Student: What are the two sequences we start from?

Tutor: The target is a Bacilli protein of the polyketide cyclase/dehydrase and lipid transport family, possibly one domain of a longer chain. The binder is an antibody Fv, a heavy and a light variable domain.

Target sequence: MKFSFELKTDATLEQVWGLYEDVNKWFSWESDLEDISLESEFKTGTHGTMKLVGRPQVTFVLESVTTNKEFTNKTIIPSIGEIYFSHEISKIDDKTLVKHSVEFVPLNRKAISEDLGLVSQVFSSVPKSVFSLLEVANG
Starting binder, heavy then light: VH: QVQLVQSGAEVKKPGASVKVSCETSGYTLKLKSASWVRQAPGHGLEWMGWILTRNGKTNYAQKLQGRVTMTTDTSTSTAYMELRSLRSDDTAVYYCARMEGGEKLEIYWGQGTLVTVSS VL: DIQMTQSPSSVSASVGDRVTITCRASQGSFLNDAWFQHKPGKAPKLLIYAADSLGSGVPSRFSGSGSGTDFTLTISSLQPEDFATYYCQQYFNGRATFGQGTRLEIK

Predicted structure:
Amino acid sequence: MKFSFELKTDATLEQVWGLYEDVNKWFSWESDLEDISLESEFKTGTHGTMKLVGRPQVTFVLESVTTNKEFTNKTIIPSIGEIYFSHEISKIDDKTLVKHSVEFVPLNRKAISEDLGLVSQVFSSVPKSVFSLLEVANG
Amino acid sequence: QVQLVQSGAEVKKPGASVKVSCETSGYTLKLKSASWVRQAPGHGLEWMGWILTRNGKTNYAQKLQGRVTMTTDTSTSTAYMELRSLRSDDTAVYYCARMEGGEKLEIYWGQGTLVTVSS
Amino acid sequence: DIQMTQSPSSVSASVGDRVTITCRASQGSFLNDAWFQHKPGKAPKLLIYAADSLGSGVPSRFSGSGSGTDFTLTISSLQPEDFATYYCQQYFNGRATFGQGTRLEIK
């Protein structure tokens, strides 16, 4: 089950990517972020931790990283499933398209309509985060 | 040991404001965020809101929107909650709380501040 | 904000009894469910977070379970110190809501 939000910007691919690859800059566009760290470089397979206000600290792995194209971080929720946070950028008509997505993959079952509340709750902050990201990227 | 020490009890008239302070004492614990909860006599717990220190972002309970302001002072590790246009049903014990992440979630609470609103 | 409804509003039980308290949310949540214990004159205490995780220093006789809109707190064998008011809580859209509370009294 996947939700996506996308916007176009005058910012370049490199301007947006610069805000992704330096996790210390995530504070500028993730407004609920209390803390973030990576165990290694911003690359496929790197593990990290993230703390959002009012929530427990979570761990994640960078499932995939492709410079100037996309990155996806994954959080495993024991006995429940996996959540993928995808961040894609591409060039369209002299502008940059930015697309953020949340995907929930239930453990050992198909997604059902009861999962909608859960996935929509996780996704609810994504559109505002994209607006904030593009505001910072444009300077 | 981390302690949250709140300001003392207050008595206010309807229409006044109150500002409750919550100071963190503890050698290494930086104030990153604070939450506020209240309980009126004979009623359950009511979540009021939170503040994130680094950017001043707040989220308030919908019924308190427009009447409450939460702030922090990092130099003194103090969180503040101001409630304006007080009514008699704002009489409550007000608690500050801080959530700390790690292997297990830990919540540190203030001792509570009784605010009484009476004419 | 979401609506939270607890059942029962009060329960009378004896030491050693098994007690289950149920909470229903108006919308489903993901790892945003918590249970709190509150005694008069004391600050609230976190018991369960993320649906089934024990808070720091919480005895194993407390357990949480549930999914979507329905979740429960279970006390497997009541102790004298467990007589208190219990609250469920859920976060949604960065805001929290407590249930109305369940008062657990000695029989």
């Amino acid at each position: 089950m996947k939700f996506s939000f996308e916007l176009k910007t005058d910012a370049t691919l490199e301007q947006v990517w610069g805000l992704y690859e330096d996790v210390n800059k995530w504070f500028s566009w993730e407004s609920d972020l209390e803390d973030i760290s990576l165990e290694s470089e911003f690359k496929t397979g790197t593990h990290g931790t993230m703390k959002l206000v009012g929530r427990p600290q979570v761990t994640f792995v960078l499932e995939s990283v492709t410079t100037n194209k996309e990155f996806t971080n994954k959080t495993i929720i024991p006995s429940i499933g996996e959540i993928y946070f995808s961040h894609e950028i591409s060039k369209i008509d002299d502008k940059t398209l930015v697309k953020h997505s949340v995907e929930f993959v239930p453990l050992n079952r198909k997604a059902i309509s009861e999962d909608l509340g859960l996935v929509s709750q996780v996704f609810s902050s994504v559109p505002k985060s994209v607006f904030s990201l593009l505001e910072v990227a444009n300077g | 040991q981390v302690q949250l020490v709140q300001s003392g009890a207050e008595v206010k008239k309807p229409g006044a404001s109150v500002k409750v302070s919550c100071e963190t004492s503890g050698y290494t614990l930086k104030l990153k965020s604070a939450s506020w909860v209240r309980q009126a006599p004979g009623h359950g717990l009511e979540w009021m809101g939170w503040i994130l220190t680094r950017n001043g972002k707040t989220n308030y309970a919908q019924k308190l929107q427009g009447r409450v302001t939460m702030t922090t002072d990092t130099s003194t590790s103090t969180a503040y909650m101001e409630l304006r246009s007080l009514r008699s049903d704002d009489t409550a014990v007000y608690y500050c709380a801080r959530m700390e992440g790690g292997e297990k979630l830990e919540i540190y609470w203030g001792q509570g501040t009784l605010v009484t609103v009476s004419s | 904000d979401i609506q939270m409804t607890q059942s029962p509003s009060s329960v009378s039980a004896s030491v050693g009894d098994r007690v289950t308290i149920t909470c229903r949310a108006s919308q489903g949540s993901f790892l945003n469910d918590a249970w709190f214990q509150h005694k008069p004159g004391k600050a609230p205490k976190l018991l369960i977070y993320a649906a089934d995780s024990l808070g720091s220093g919480v005895p194993s006789r407390f357990s949480g379970s549930g999914s979507g809109t329905d979740f429960t707190l279970t006390i497997s064998s009541l102790q004298p110190e467990d007589f208190a008011t219990y609250y469920c809580q859920q976060y949604f859209n960065g805001r929290a809501t407590f249930g109305q509370g369940t008062r657990l009294e000695i029989k």

Residues are counted straight along each chain, not by an antibody scheme. Both the structures and the binding effects discussed here come from computation; nobody has measured them.

Student: Where does the binder sit?

Tutor: In the model, the heavy chain covers an acidic target loop, Glu30 to Asp35. Its Lys32 forms a salt bridge with target Asp35, Ser33 hydrogen-bonds to Glu34, Leu52 packs against Asp32, Glu34 and Val53, and Arg54 hydrogen-bonds to the backbone of Phe27, Glu30 and Leu33. The light chain covers a greasy patch, where its Phe30 meets Ile77, Ile83, Leu118 and Val122. Between them lies the target's 53–57 loop, touched by heavy Leu105 and by light Asn32 and Tyr49. Each variant is compared with the parent sequence, the best so far, and its changes are kept only if it is predicted to bind better.

Student: Is heavy L52G with heavy L105F likely to hurt the interaction with the target?

Tutor: Yes, it likely hurts it. The model can't place this variant reliably, so only the old contacts are informative. Leu52 fills space beside Asp32, Glu34 and Val53, and Leu105 rests on Pro56. Glycine has no side chain to fill that space, which may matter, but the two changes can't be separated.

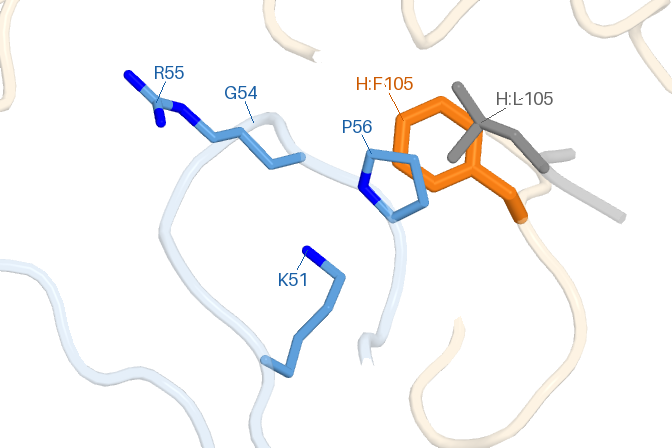
Heavy L105F near target Lys51, Gly54, Arg55 and Pro56, with the old side chain in gray, the new one in orange and the target in blue. Dashes in these pictures mark polar contacts in a single prediction; the description keeps to bonds found in a majority of the models.

Student: Do heavy L52A and R54V, together with light N32W and N93L, push the predicted affinity up or down?

Tutor: Down. Again there is no dependable pose. In the parent sequence, Arg54 hydrogen-bonds to three backbone positions, light Asn32 to target Arg55, and light Asn93 to Ser124. Valine, tryptophan and leucine are poor substitutes for those polar contacts, a likely but unproven reason, and Ala52 is also smaller than leucine.

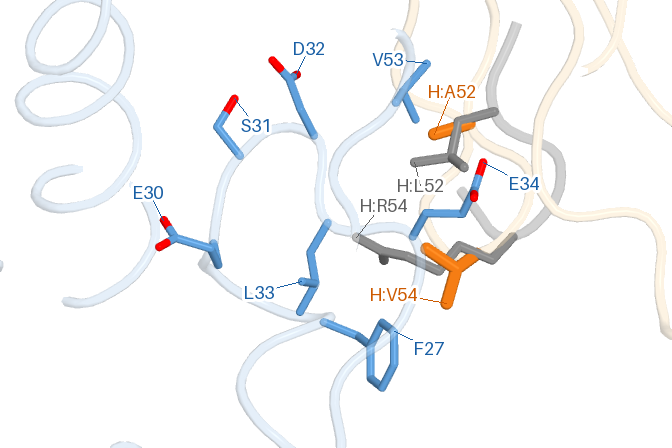
Heavy R54V and L52A near target residues Phe27, Glu30 to Glu34, and Val53.

Student: Does combining heavy S33D with light G28S, S29N and F30T improve or worsen binding?

Tutor: It worsens it, by prediction. Heavy Ser33 hydrogen-bonds to target Glu34, so an aspartate there would probably set negative charge against negative charge. Light Phe30 sits among Ile77, Ile83, Leu118 and Val122, where threonine offers less greasy surface. Gly28 and Ser29 make only slight contact. The new arrangement is uncertain, and no single change can be blamed.

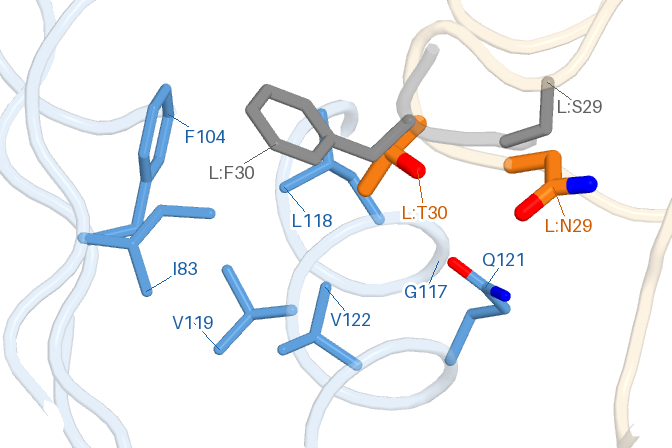
Light F30T and S29N, laid onto the earlier design's pose, near target Phe104, Ile83 and the stretch from Gly117 to Val122.

Student: Which describes heavy L52F plus heavy R54K better: a stronger binder than the parent sequence, or a weaker one?

Tutor: A weaker one, according to the predictions. Lysine keeps arginine's positive charge but has fewer groups for hydrogen bonding, so it may not hold the backbone of Phe27, Glu30 and Leu33 as well. Phe52 is larger than the leucine it replaces. With no trustworthy pose, the result doesn't say which change does the harm.

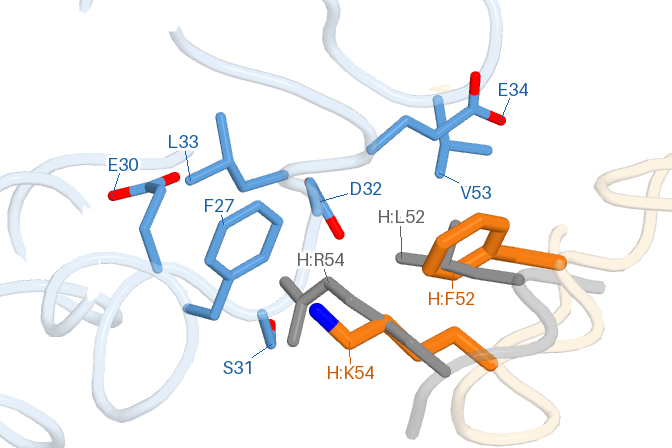
Heavy L52F and R54K near target residues Phe27, Glu30 to Glu34, and Val53.

Student: Are light N32D and light Y91W likely to hurt the interaction?

Tutor: No, together they should help. Light Asn32 has a hydrogen bond to target Arg55; Asp32 replaces it with a salt bridge, pairing opposite charges. Tyr91 only grazes Gly54 and Gln121, whereas Trp91 packs on Gly54, hydrogen-bonds to its backbone, and uses its own backbone to bond Gln121. One drawback is that heavy Lys57 now lies near target Lys128, a like charge. The gain belongs to the pair, and both changes join the parent sequence.

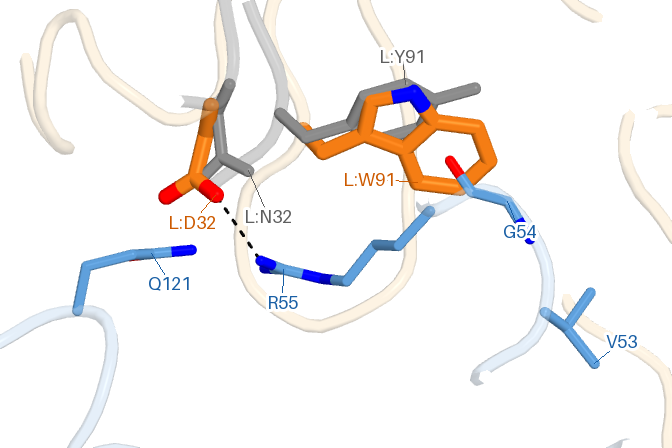
Light Y91W and N32D near target Val53, Gly54, Arg55 and Gln121.

Student: From that new parent, do heavy K32Y and L105G with light F30Y and D52E push affinity up or down?

Tutor: Down, in the model's estimate. Heavy Lys32 pairs with target Asp35, and an uncharged tyrosine can't keep that salt bridge. Leu105 packs on Pro56, and glycine gives that contact up. Light Phe30, here against Ile80, gains a polar hydroxyl, while light Asp52 makes little contact anyway. The pose is unclear, so the blame stays shared.

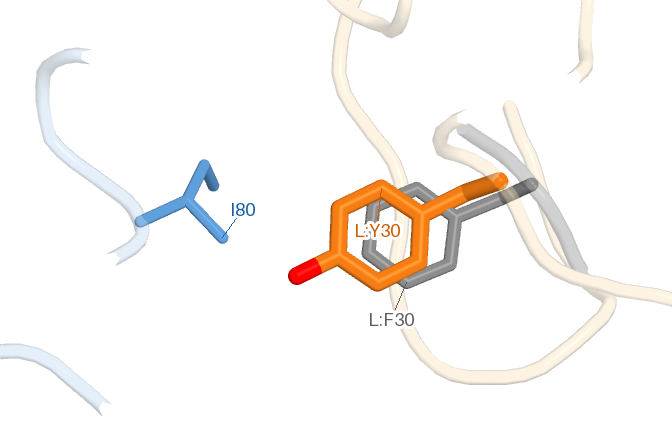
Light F30Y near target Ile80.

Student: Does heavy N55K with light G28R, S29T and L31Y improve or worsen binding?

Tutor: It is predicted to worsen it. Heavy Asn55 hydrogen-bonds to the backbone of target Ser31, and light Leu31 packs on Leu118. Light Ser29 touches Gly117 and Leu118, with Gly28 at the edge. Three of the four replacements are much bulkier, so crowding is possible, but without a firm pose the contacts can't confirm it.

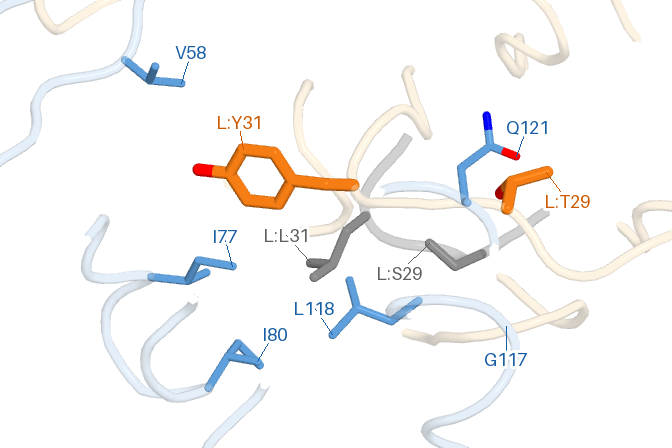
Light L31Y and S29T, laid onto the earlier design's pose, near target Val58, Ile77, Ile80, Gly117, Leu118 and Gln121.

Student: Are heavy W50V and R54W, with light L31M and D32N, a stronger or weaker binder than the parent sequence?

Tutor: A much weaker one, as predicted. Trp50 packs on target Asp32 and Val53, and valine is far smaller. Arg54 now reaches the backbone of Phe27, Glu30, Ser31 and Leu33, a set of hydrogen bonds tryptophan is unlikely to replace. Light D32N also removes the charge that pairs with Arg55. The drop is large, but its shares are unknown.

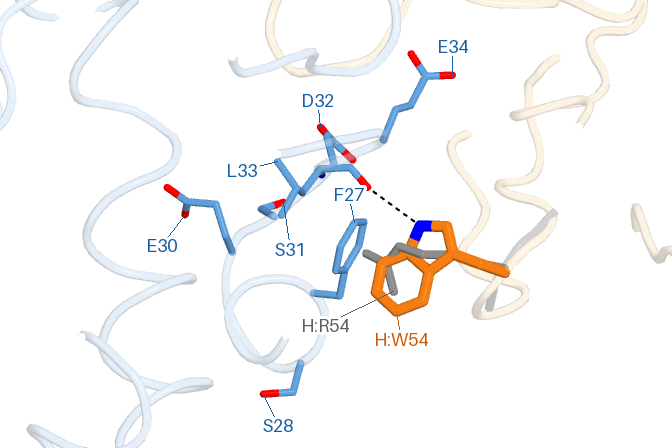
Heavy R54W near target Phe27, Ser28 and the stretch from Glu30 to Glu34.

Student: Would heavy S33N, W50N and M99T plus light F92N hurt the interaction?

Tutor: Yes, and badly, if the prediction holds. Trp50 packs on Asp32 and Val53, Met99 on Lys51, Gly54 and Arg55, and light Phe92 on Gln121. All three give way to smaller, more polar side chains, which probably costs packing. Ser33 also hydrogen-bonds to Glu34. The model offers no reliable view of the replacements.

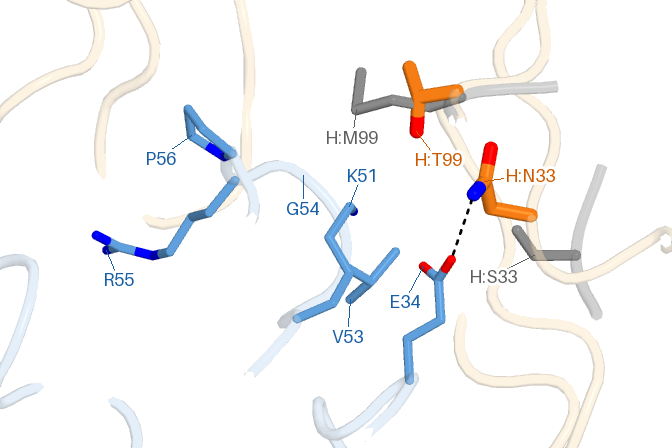
Heavy M99T and S33N near target Glu34, Lys51 and Val53 to Pro56.

Student: Does heavy G101S, on its own, push affinity up or down?

Tutor: Neither direction, it seems; the predicted effect is about nil. Gly101 merely brushes target Gln57, while Ser101 packs on it. Light Ser67 also gains contact with Ile80, and heavy Lys57 is no longer crowded by Lys128. These look favorable, yet they don't shift the prediction, so the parent sequence keeps Gly101.

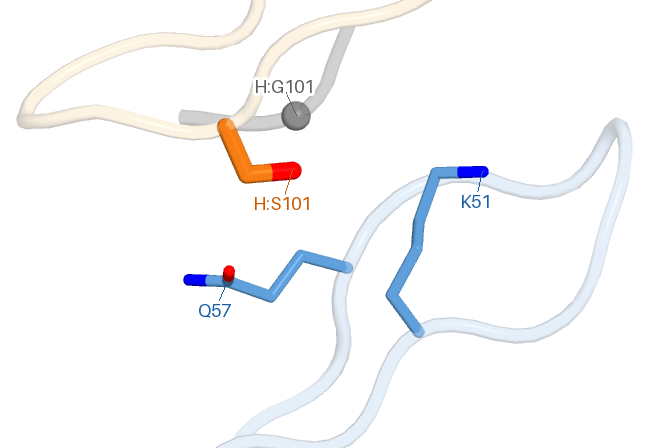
Heavy G101S near target Lys51 and Gln57.

Student: Does heavy L52F with G101S, plus light F92Y and G94Y, improve or worsen binding?

Tutor: It improves it, by a large predicted margin. Phe52 keeps Leu52's contacts and adds Leu33, perhaps because the ring is larger. Ser101 now hydrogen-bonds to target Asp35 and packs on Lys51 and Gln57. Tyr92 still packs on Gln121, and Tyr94 lightly touches Asp32 and Ser125, where glycine had no steady contact. Heavy Lys57 loses its contacts with Ser31. Since G101S alone is neutral, the gain must need the other changes, though which ones is unresolved. All four enter the parent sequence.

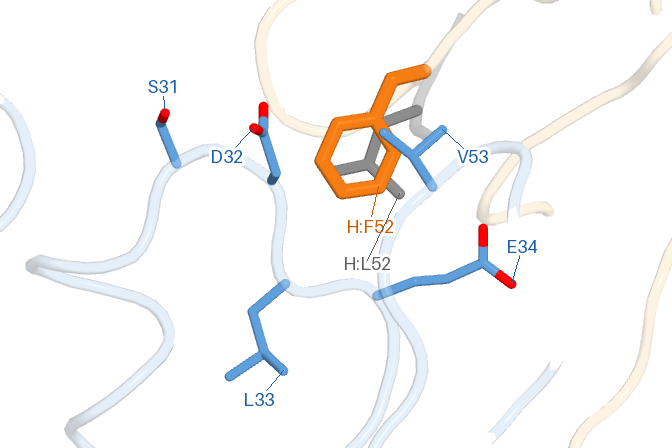
Heavy L52F near target Ser31, Asp32, Leu33, Glu34 and Val53.

Student: Is light S29G a stronger or weaker binder than this parent?

Tutor: A far weaker one, by prediction, and the single change carries the whole effect. Yet Ser29 only skims Leu118 and Gln121. With Gly29 in place, contacts fade elsewhere: heavy Leu105 with Lys51, light Phe30 with Phe104, and light Leu31 with Val58. Those losses fit the direction but don't fully explain the size.

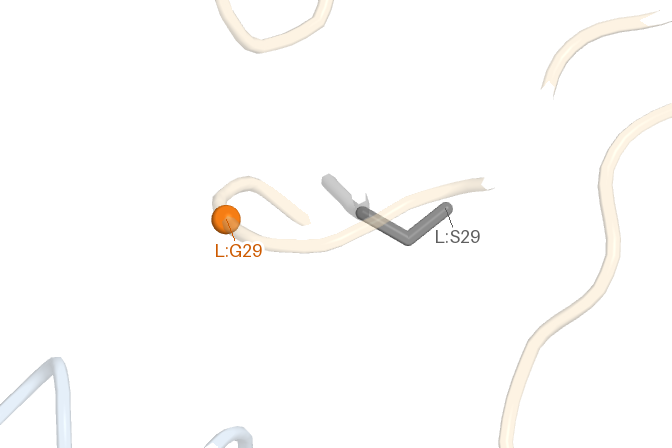
Light S29G, with the old binder laid onto the new pose and no target residue close enough to be drawn.

Student: Is heavy L105M likely to hurt the interaction?

Tutor: No, it should help, and here one change earns the credit. Leu105 packs on Lys51, Pro56 and Gln57; Met105 keeps the last two and drops Lys51, while Ser101 loses its packing on Gln57. The contacts therefore don't explain the predicted gain. Met105 joins the parent sequence.

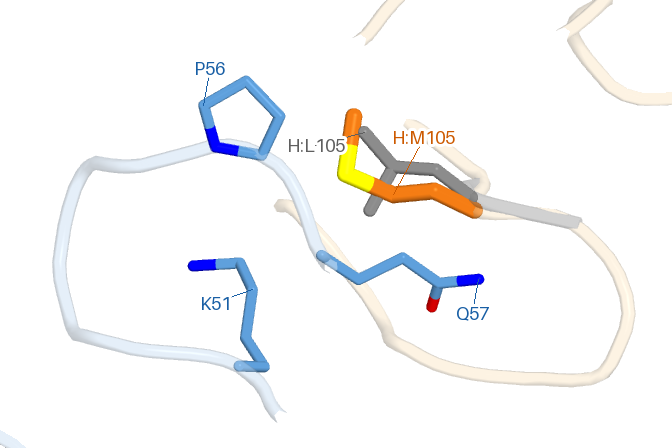
Heavy L105M near target Lys51, Pro56 and Gln57.

Student: Do heavy F52V and heavy K104D push affinity up or down?

Tutor: Down, and steeply, in the predictions. Phe52 packs on Asp32, Leu33, Glu34 and Val53, but the smaller Val52 only grazes Ser31, Leu33 and Val53. The binder shifts, and Arg54 loses its hydrogen bonds to the backbone of Phe27 and Glu30, although Asn55 gains one to Phe27. Lys104 touches Gln57 slightly and Asp104 touches nothing steadily. Lost bulk at 52 is a plausible cause, not an isolated one.

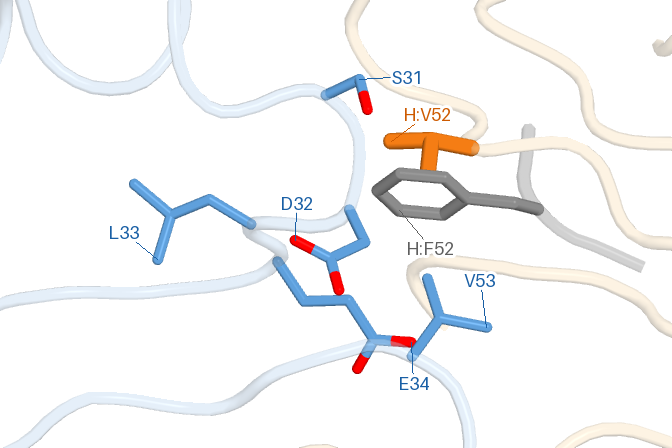
Heavy F52V near target Ser31, Asp32, Leu33, Glu34 and Val53.

Student: Does heavy K32R with heavy F52P improve or worsen binding?

Tutor: It worsens it greatly, as modelled. Arginine keeps the positive charge that Lys32 offers Asp35, whereas proline lacks the aromatic ring that packs on Asp32, Leu33, Glu34 and Val53. That makes F52P the likelier problem, but the pose is unreliable and the two are never separated.

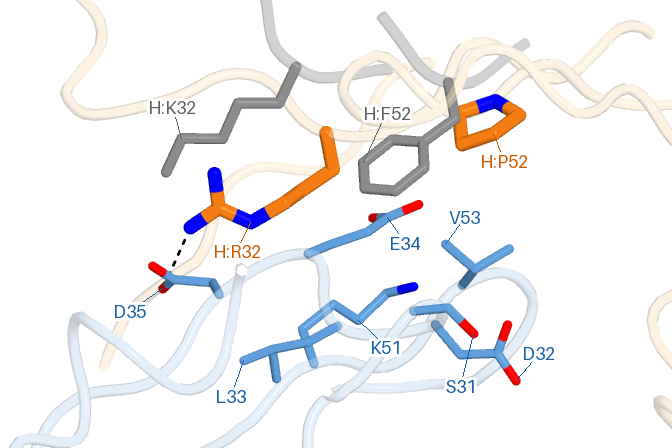
Heavy F52P and K32R near target Ser31 to Asp35, Lys51 and Val53.

Student: Are light S29W and light Y49L a stronger or weaker binder?

Tutor: A far weaker one, the model predicts. Trp29 does gain packing on Ile80 and Leu118, but Leu49 keeps only Pro56, losing Tyr49's packing and hydrogen bond to Gln57. Light Phe30 also loses Ile77 and Ile83, and heavy Met99 loses Gly54. Leucine can't make tyrosine's side-chain hydrogen bond, which may contribute, and the bulky Trp29 may too.

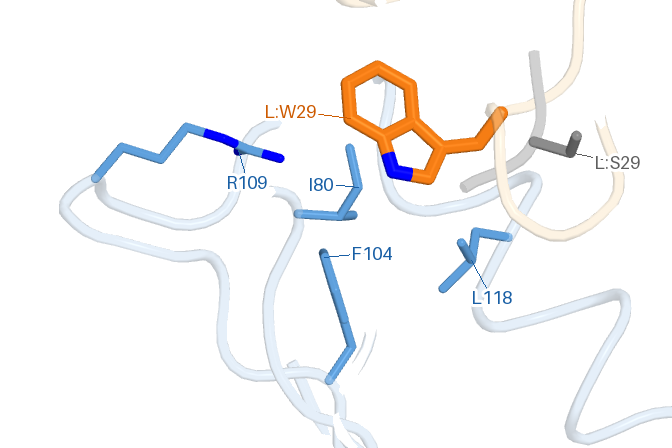
Light S29W, with the old binder laid onto the new pose, near target Ile80, Phe104, Arg109 and Leu118.

Student: Would light D32Q and light Y94H hurt the interaction?

Tutor: Yes, they likely would. Light Asp32 has a salt bridge with target Arg55; uncharged Gln32 only packs on it. Tyr94 hydrogen-bonds to target Asp32, while His94 just touches it, and heavy Met99 loses Lys51. The lost charge pairing is a reasonable suspect, though the changes come together.

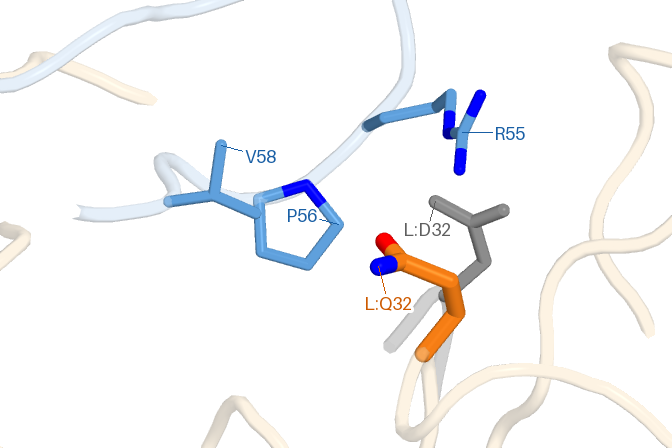
Light D32Q near target Arg55, Pro56 and Val58.

Student: Which sequence comes out best overall?

Tutor: The parent sequence that carries heavy L105M. Relative to the start, it has heavy L52F, G101S and L105M, and light N32D, Y91W, F92Y and G94Y. It is predicted to bind far better than the starting design.

Best predicted binder, heavy then light: VH: QVQLVQSGAEVKKPGASVKVSCETSGYTLKLKSASWVRQAPGHGLEWMGWIFTRNGKTNYAQKLQGRVTMTTDTSTSTAYMELRSLRSDDTAVYYCARMESGEKMEIYWGQGTLVTVSS VL: DIQMTQSPSSVSASVGDRVTITCRASQGSFLDDAWFQHKPGKAPKLLIYAADSLGSGVPSRFSGSGSGTDFTLTISSLQPEDFATYYCQQWYNYRATFGQGTRLEIK

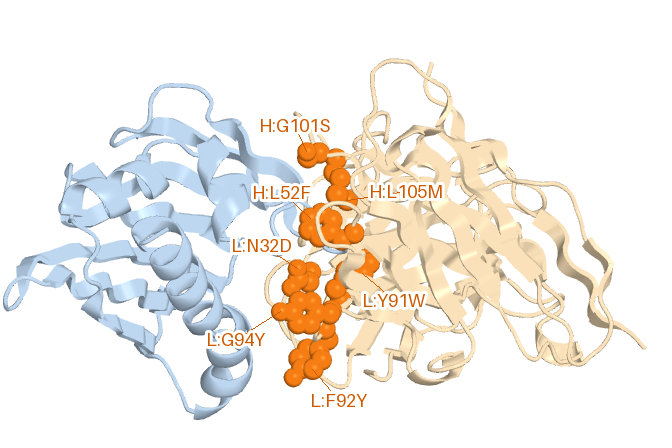
The whole final complex, with the target in pale blue, the binder in pale orange, and the side chains that differ from the start as orange spheres.

Student: What does this target want from a binder?

Tutor: The predictions favor three things. Against the acidic loop, they favor positive charge at heavy 32 and an arginine at heavy 54 that can hydrogen-bond to the backbone; every variant replacing Arg54 scores worse, always alongside other changes. Heavy 52 beside it suits a large aromatic: Phe52 appears in the large gain, while glycine, alanine, valine and proline all appear in losing variants. Its one poor showing comes with R54K.

Against the 53–57 loop, they favor a negative charge at light 32 to meet Arg55, Trp91 beside Gly54, Tyr49 near Gln57, and methionine at heavy 105. Only that methionine is tested alone.

Against the greasy patch, they favor keeping light Phe30 and Leu31, and leaving light Ser29 as it is, since even S29G alone is costly. What to avoid is added negative charge near Glu34, small or polar replacements for heavy Trp50, and loss of the charge at light 32. Most of these cautions rest on combined changes, so they are leads to test one at a time.